# Fitting a minibinder to a phosphatase loop

How does a helix grip a surface made mostly of loops? Loops expose backbone groups that need hydrogen-bond partners, often right beside nonpolar side chains that are best shielded from water. This site, on a protein-tyrosine-phosphatase from Xanthomonadaceae, has both, with charged residues nearby.

Target sequence: MTHRLLIVCKGNICRSPMAEAIVRARLLRPGMQVASAGLAAMRGFPIDPKAQAALAAHGYDGSDHIARQATKVLMQQSDLVLAMEQRQVAAVLALCPTLRGRVCMLSHWQDGSDIEDPYGRDQRAFDIAFERIESCIRDWRTKL

The binder has 73 residues and meets the site with two helices and the loop between them.

Starting binder: QEEENLSEEERKDRRVSRGVSKAIRKYYAKKGKDGFSDKIQQKLKEFYDSELDDPEDEAAIEAAVEKLLAALQ

All structures and outcomes here are computed, not measured: each effect reflects how a predicted interface is rated. Each round makes replacements in the parent, the best design so far. Residues belong to the binder unless marked as the target's.

## Round 1: Phe36→Leu

Phe36 lies in the connecting loop and has no steady contact with the target. With leucine there, computed binding goes down, and the binder can no longer be placed reliably. The contacts do not explain this loss, and the starting design remains the parent.

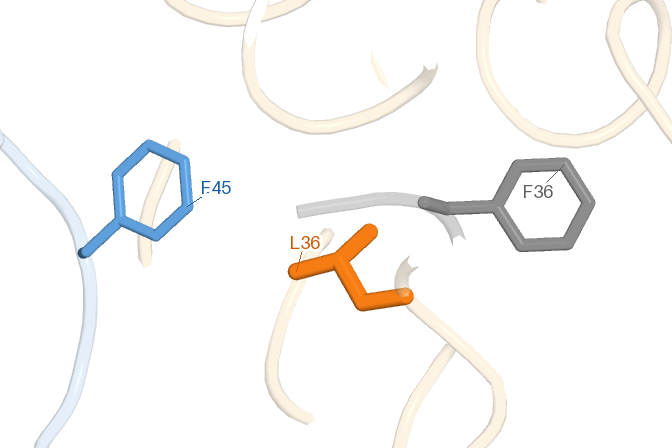
Phe36→Leu near target Phe45, with the old side chain gray, the new one orange and the target blue. The close-ups each come from a single predicted structure, whose polar contacts are dashed; some don't hold up in repeat predictions, and the text doesn't count them.

## Round 2: Lys33→Pro

Lys33, also in the loop, rests against target Pro49. Replacing it gives a predicted gain. Pro33 touches the same residue, so the benefit may come from proline's ring, which restricts the backbone and offers a compact nonpolar surface. Pro33 is carried forward.

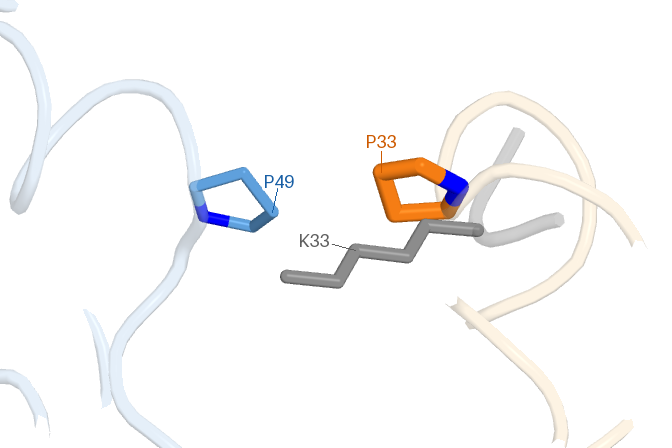
Lys33→Pro beside target Pro49.

## Round 3: Lys12→Glu and Ser21→Thr

In the first helix, Lys12 has no lasting target contact, while Ser21 hydrogen-bonds to the backbone of target Gly44 and touches target Ile66. The pair brings a predicted loss.

Thr21 keeps both contacts and adds target Pro46, and Glu12 stays clear of the target. The extra methyl group may fit awkwardly, or the charge reversal may be costly. An added contact need not improve a design.

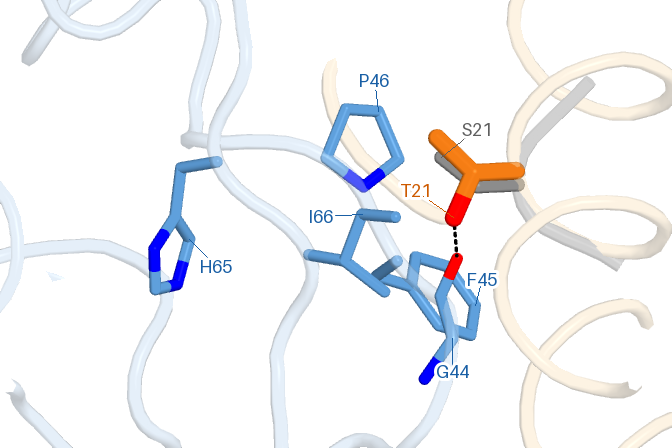
Ser21→Thr among target Gly44, Pro46 and Ile66.

## Round 4: Tyr28→Phe, Ser37→Asp and Tyr48→Lys

Tyr28 in the first helix lies against target Pro46, and loop residue Ser37 grazes target Met42, Phe45 and Tyr119. In the second helix, Tyr48 leans on target Arg43 and hydrogen-bonds to its backbone.

Computed binding goes down sharply, leaving no dependable model of the complex. Putting lysine beside a positively charged arginine is a plausible cause, though the other replacements may contribute.

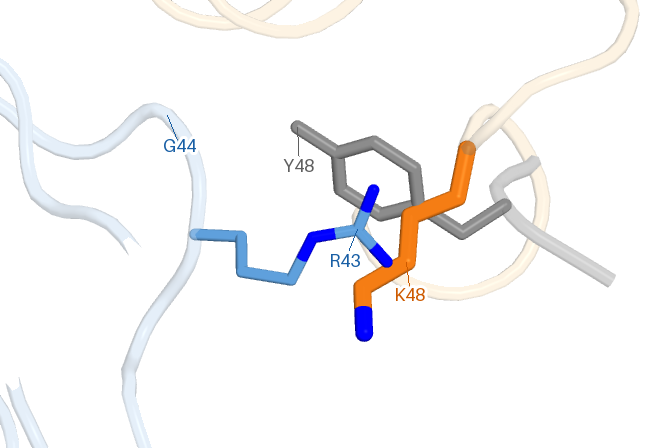
Tyr48→Lys near target Arg43 and Gly44, with the variant laid onto the parent's pose.

## Round 5: Arg18→Phe and Arg25→Met

Both arginines sit in the first helix. Arg18 touches target Ile66, while Arg25 lies along target Pro46 and hydrogen-bonds to the backbone of target Ser63 and His65.

The predicted loss is large, and the binder's position becomes uncertain. Methionine can mimic arginine's nonpolar stem but cannot donate its side-chain hydrogen bonds, which may account for part of the drop.

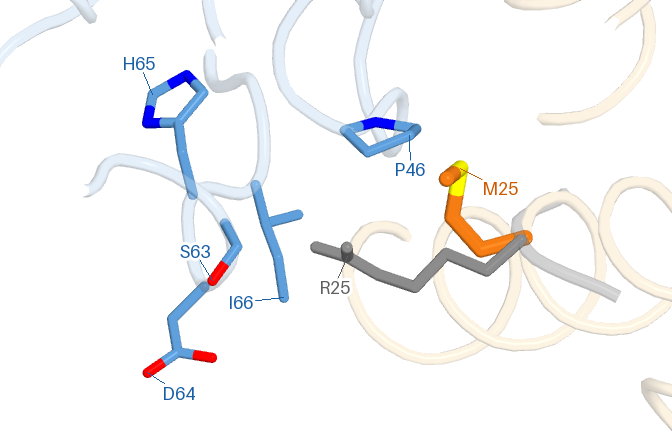
Arg25→Met near target Pro46, Ser63 and His65, with the variant overlaid on the parent's pose.

## Round 6: Ser37→Asn and Asp38→Glu

Ser37 brushes target Met42, Phe45 and Tyr119, and Asp38, at the start of the second helix, hydrogen-bonds to that tyrosine. Computed binding falls steeply, and no trustworthy arrangement emerges. Serine and aspartate often stabilize the beginning of a helix, so even similar polar residues might disturb the local geometry.

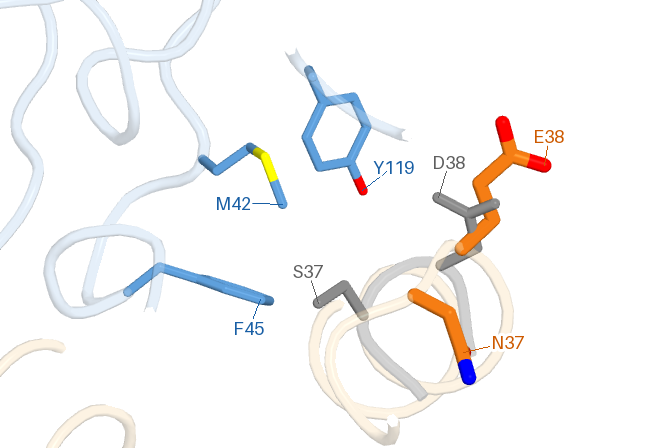
Ser37→Asn and Asp38→Glu beside target Met42, Phe45 and Tyr119.

## Round 7: Asp13→Val and Ile40→Leu

Asp13 in the first helix forms a salt bridge with target Arg43, and Ile40 in the second touches target Phe45. The result is a large predicted loss.

Val13 loses touch with the target, while Leu40 still meets target Phe45. Phe36 gains contact with target Ile13 and Phe45, and Gln41 takes over from Asp38 in bonding to target Tyr119. The missing charge pair or this rearrangement could be responsible.

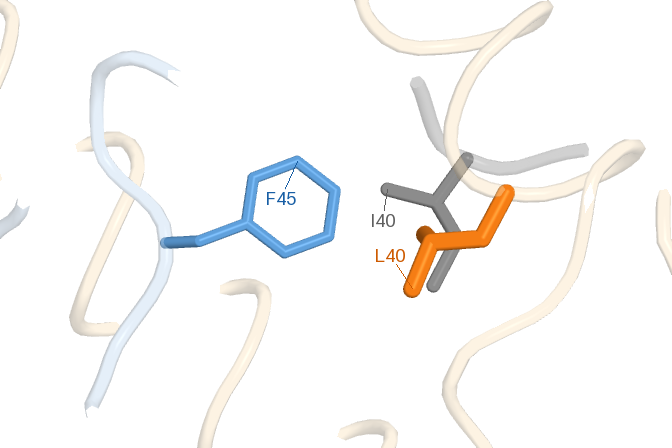
Ile40→Leu against target Phe45.

## Round 8: Val20→Ile, Ile24→Met and Lys45→Gln

In the first helix, Val20 covers target Gly44, and Ile24 covers target Phe45 and Pro46. Lys45, in the second helix, has no steady target partner. Computed binding goes up, and all three replacements enter the parent.

Ile20 and Met24 keep the old contacts. Gln45 now lies against target Met42 and Arg43, hydrogen-bonding to both the backbone and the side chain of that arginine. Pro33 also reaches target Lys50, and Phe36 settles on target Met42 and Phe45. In exchange, the Asp13 salt bridge, Arg18's contact with target Ile66 and Ser21's side-chain bond to target Gly44 disappear.

Neutral glutamine probably suits a neighboring arginine better than lysine does, but the gain belongs to the three replacements together.

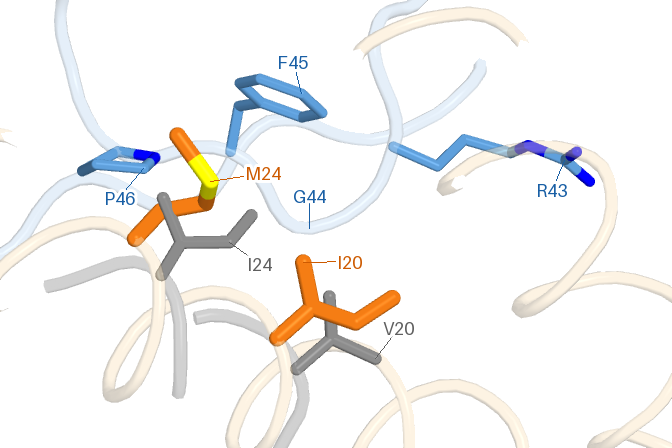
Ile24→Met and Val20→Ile along target Arg43, Gly44, Phe45 and Pro46.

## Round 9: Asp34→Glu, Gln41→Tyr and Leu44→Tyr

Loop residue Asp34 forms a salt bridge with target Lys50. In the second helix, Gln41 touches target Met42, and Leu44 touches target Phe45. A large predicted loss follows.

Tyr41 reaches target Lys10, Gly11, Met42 and Tyr119. Tyr44 meets target Met42, Arg43 and Phe45 and bonds to the arginine's backbone. However, Glu34 makes no salt bridge, Ser21 leaves target Ile66, and Arg25 loses its bond to target His65. The bulky rings may win their contacts by shifting the binder away from others.

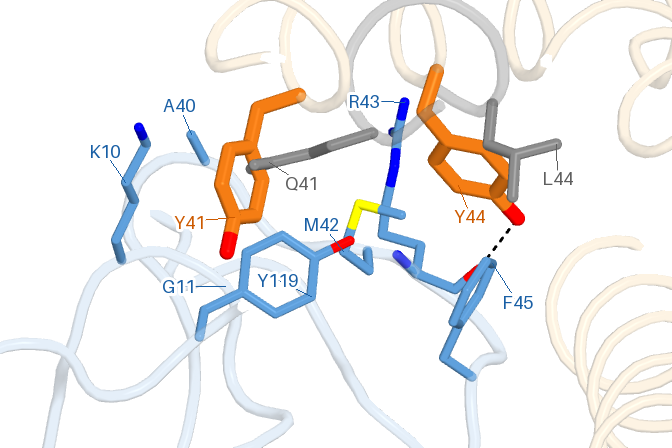
Gln41→Tyr and Leu44→Tyr near target Lys10, Met42, Arg43, Phe45 and Tyr119, with the parent laid onto the new pose.

## Round 10: Met24→Phe, Leu44→Phe and Tyr48→Gln

Met24 contacts target Phe45 and Pro46, Leu44 shares that phenylalanine, and Tyr48 rests on target Arg43. Computed binding goes down.

Both new rings retain the old partners, but Gln48 has none, and Gln45 loses its hydrogen bonds to target Arg43. Although Asp13 and Val16 now engage that arginine, they may not make up for what the second helix gives up.

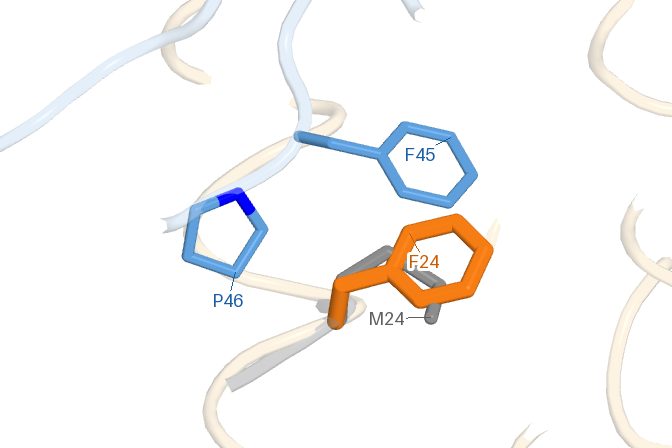
Met24→Phe against target Phe45 and Pro46.

## Round 11: Arg15→Thr, Ser21→Ala and Gln41→Val

Arg15 in the first helix makes no steady target contact. Ser21 touches target Ile66 and shares a backbone-to-backbone hydrogen bond with target Gly44, while Gln41 lies against target Met42. Computed binding drops a long way.

Ala21 preserves both interactions, Val41 touches target Met42 and Phe45, and Thr15 remains off the interface. These contacts leave the loss unexplained.

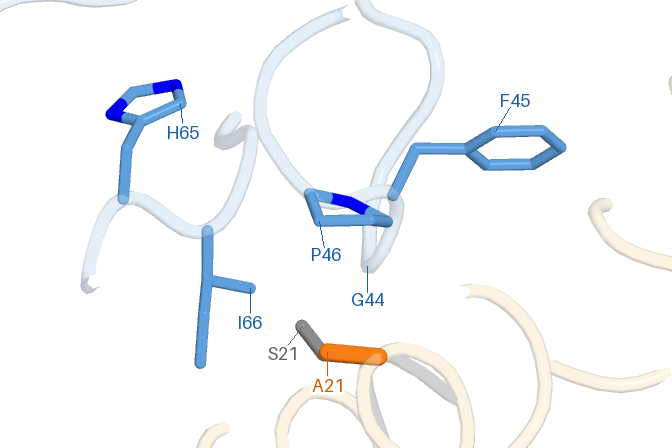
Ser21→Ala beside target Gly44 and Ile66.

## Round 12: Phe36→Leu and Gln41→Val

In this parent, Phe36 contacts target Met42, Phe45 and Tyr119, and Gln41 also meets target Met42. Together the replacements give a predicted gain, and both are kept.

Leu36 touches only target Phe45, and Val41 stays on target Met42. Each replacement has appeared in a losing variant, leucine alone in round 1 and valine with others in round 11. The two smaller nonpolar side chains may fit well together, or their value may depend on the rest of the sequence.

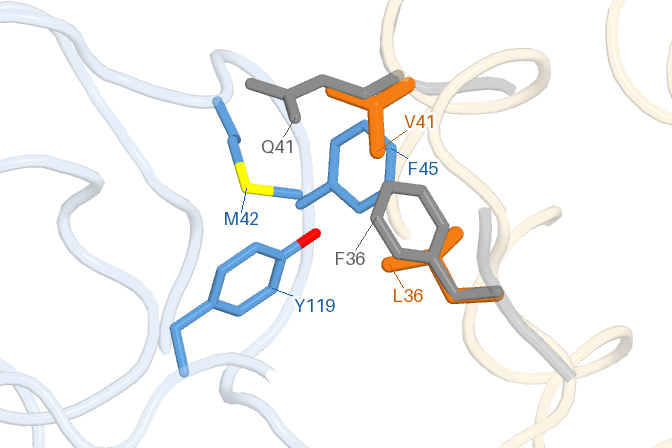
Phe36→Leu and Gln41→Val near target Met42, Phe45 and Tyr119.

## Round 13: Ser21→Ala and Asp57→Ser

Ser21 still meets target Gly44 and Ile66, while Asp57 lies in a later loop without a steady target partner. Computed binding is essentially unchanged, so the parent stays.

Ala21 keeps both contacts, and Arg25 adds a bond to the backbone of target Asp64. The serine hydroxyl seems dispensable here, probably because the bond to target Gly44 uses only backbone atoms. Alanine alone is therefore an unlikely explanation for round 11.

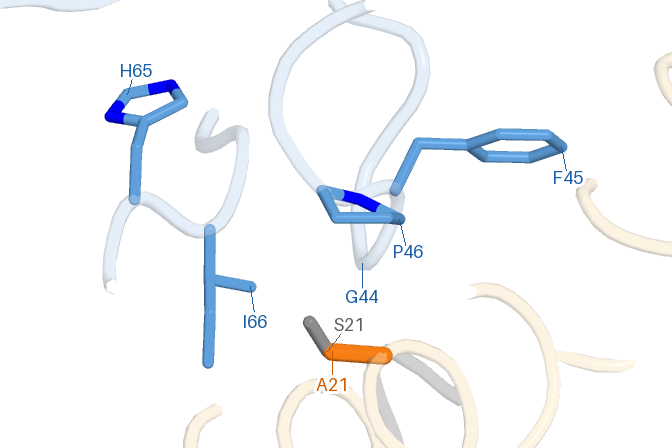
Ser21→Ala among target Gly44, Pro46, His65 and Ile66.

## Round 14: Ser21→Asp, Arg25→His and Tyr48→Pro

Ser21 sits against target Gly44 and Ile66, Arg25 spans target Pro46, Ser63 and His65, and Tyr48 touches target Arg43. This set produces a large predicted loss, with no reliable placement of the binder.

Each replacement offers a possible cause. Aspartate brings charge close to a nonpolar side chain, histidine lacks arginine's reach, and proline tends to disrupt a helix.

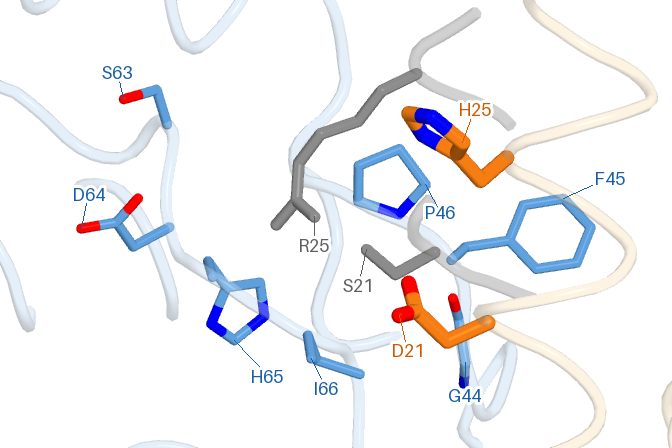
Ser21→Asp and Arg25→His near target Gly44, Pro46, Ser63, His65 and Ile66.

## Round 15: Ser21→Leu and Arg25→Ile

These residues lie one helical turn apart, with Ser21 bonding to the backbone of target Gly44 and Arg25 to that of target Ser63 and His65. Computed binding goes far down, and the complex is too uncertain for its contacts to be read. Leucine may crowd the close approach of the two backbones, while isoleucine cannot supply arginine's hydrogen bonds.

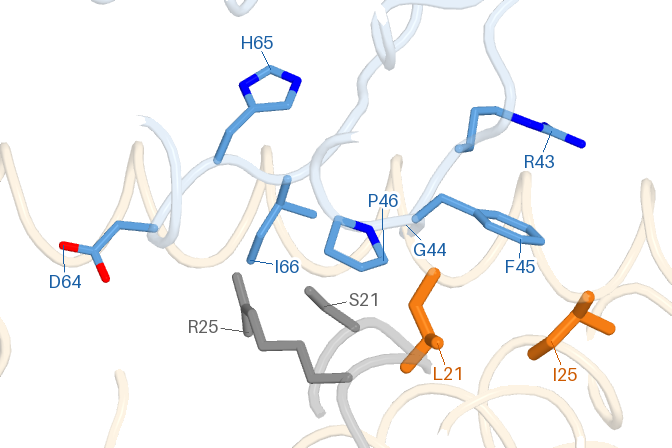
Ser21→Leu and Arg25→Ile near target Gly44, Pro46, His65 and Ile66, with the variant laid onto the parent's pose.

## Round 16: Arg25→Leu and Asp34→Trp

Arg25 rests on target Pro46 and bonds to target Ser63 and His65, while Asp34 pairs with target Lys50. The variant suffers a large predicted loss and has no well-defined position on the target. Removing polar anchors from both helix and loop is a likely reason, and tryptophan's bulk may add to it.

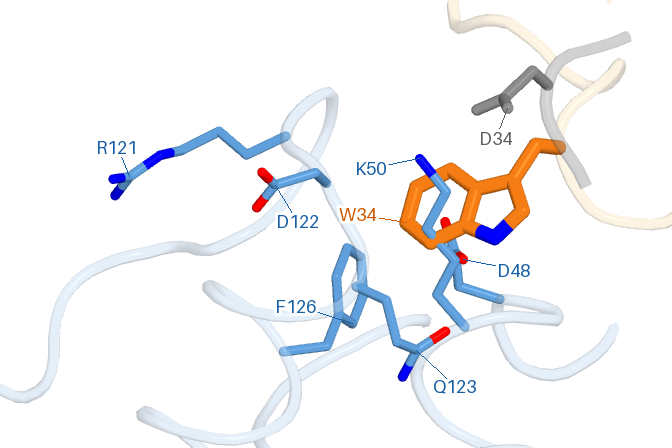
Asp34→Trp near target Asp48, Lys50 and Phe126, with the variant overlaid on the parent's pose.

## Round 17: Ser17→Asp and Arg25→Val

Ser17 in the first helix only skims target Gly44 and Ile66, and Arg25 engages target Pro46, Ser63 and His65. Computed binding goes down.

Val25 still touches target Pro46 but makes none of the hydrogen bonds. Asp17 meets target Gly44 and forms a salt bridge with target Arg43. Meanwhile, Asp49 loses its own bridge to that arginine, and Gln45 loses its packing and side-chain bond there. The new aspartate seems to compete for an occupied partner, which may do little to offset the loss of Arg25.

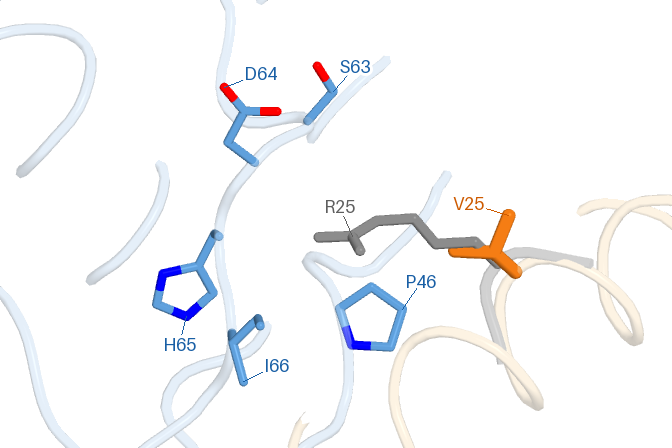
Arg25→Val beside target Pro46, Ser63 and His65.

## The resulting design

The best design is the parent made in round 12, a large predicted gain over the start. It carries Val20→Ile, Ile24→Met, Lys33→Pro, Phe36→Leu, Gln41→Val and Lys45→Gln, and its interface is modelled with confidence.

Final binder: QEEENLSEEERKDRRVSRGISKAMRKYYAKKGPDGLSDKIVQKLQEFYDSELDDPEDEAAIEAAVEKLLAALQ

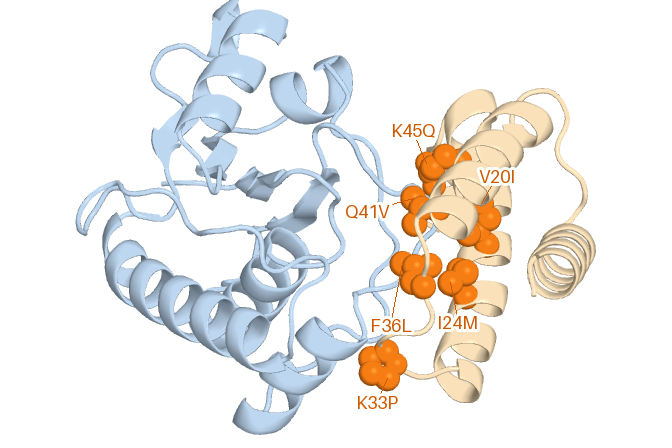
The final complex, with the target pale blue, the binder pale orange and side chains that differ from the start as orange spheres.

## What this target wants from a binder

The predictions favor medium-sized nonpolar side chains over target Met42, Gly44, Phe45 and Pro46, supplied here by Ile20, Met24, Leu36, Val41 and Leu44. Tyr28 and Pro33 extend this cover to target Pro49, and Pro33 is the only replacement whose gain is seen in isolation. Position 21 appears to suit a small residue, serine or alanine, where the backbones meet.

Around this patch, the predictions favor well-matched polar groups. Arg25 reaches the backbone of target Ser63 and His65, and every variant lacking it fares worse, although each also carries other replacements. Asp34 pairs with target Lys50. Gln45, Tyr48 and Asp49 surround target Arg43 with an amide, an aromatic ring and a negative charge.

The combined replacements argue, more tentatively, against enlarging residue 21, adding aromatic bulk at 24, 41 or 44, changing Ser37 and Asp38 together, or giving up Tyr48. In these predictions, extra contacts often fail to pay when they come at the cost of established hydrogen bonds and salt bridges.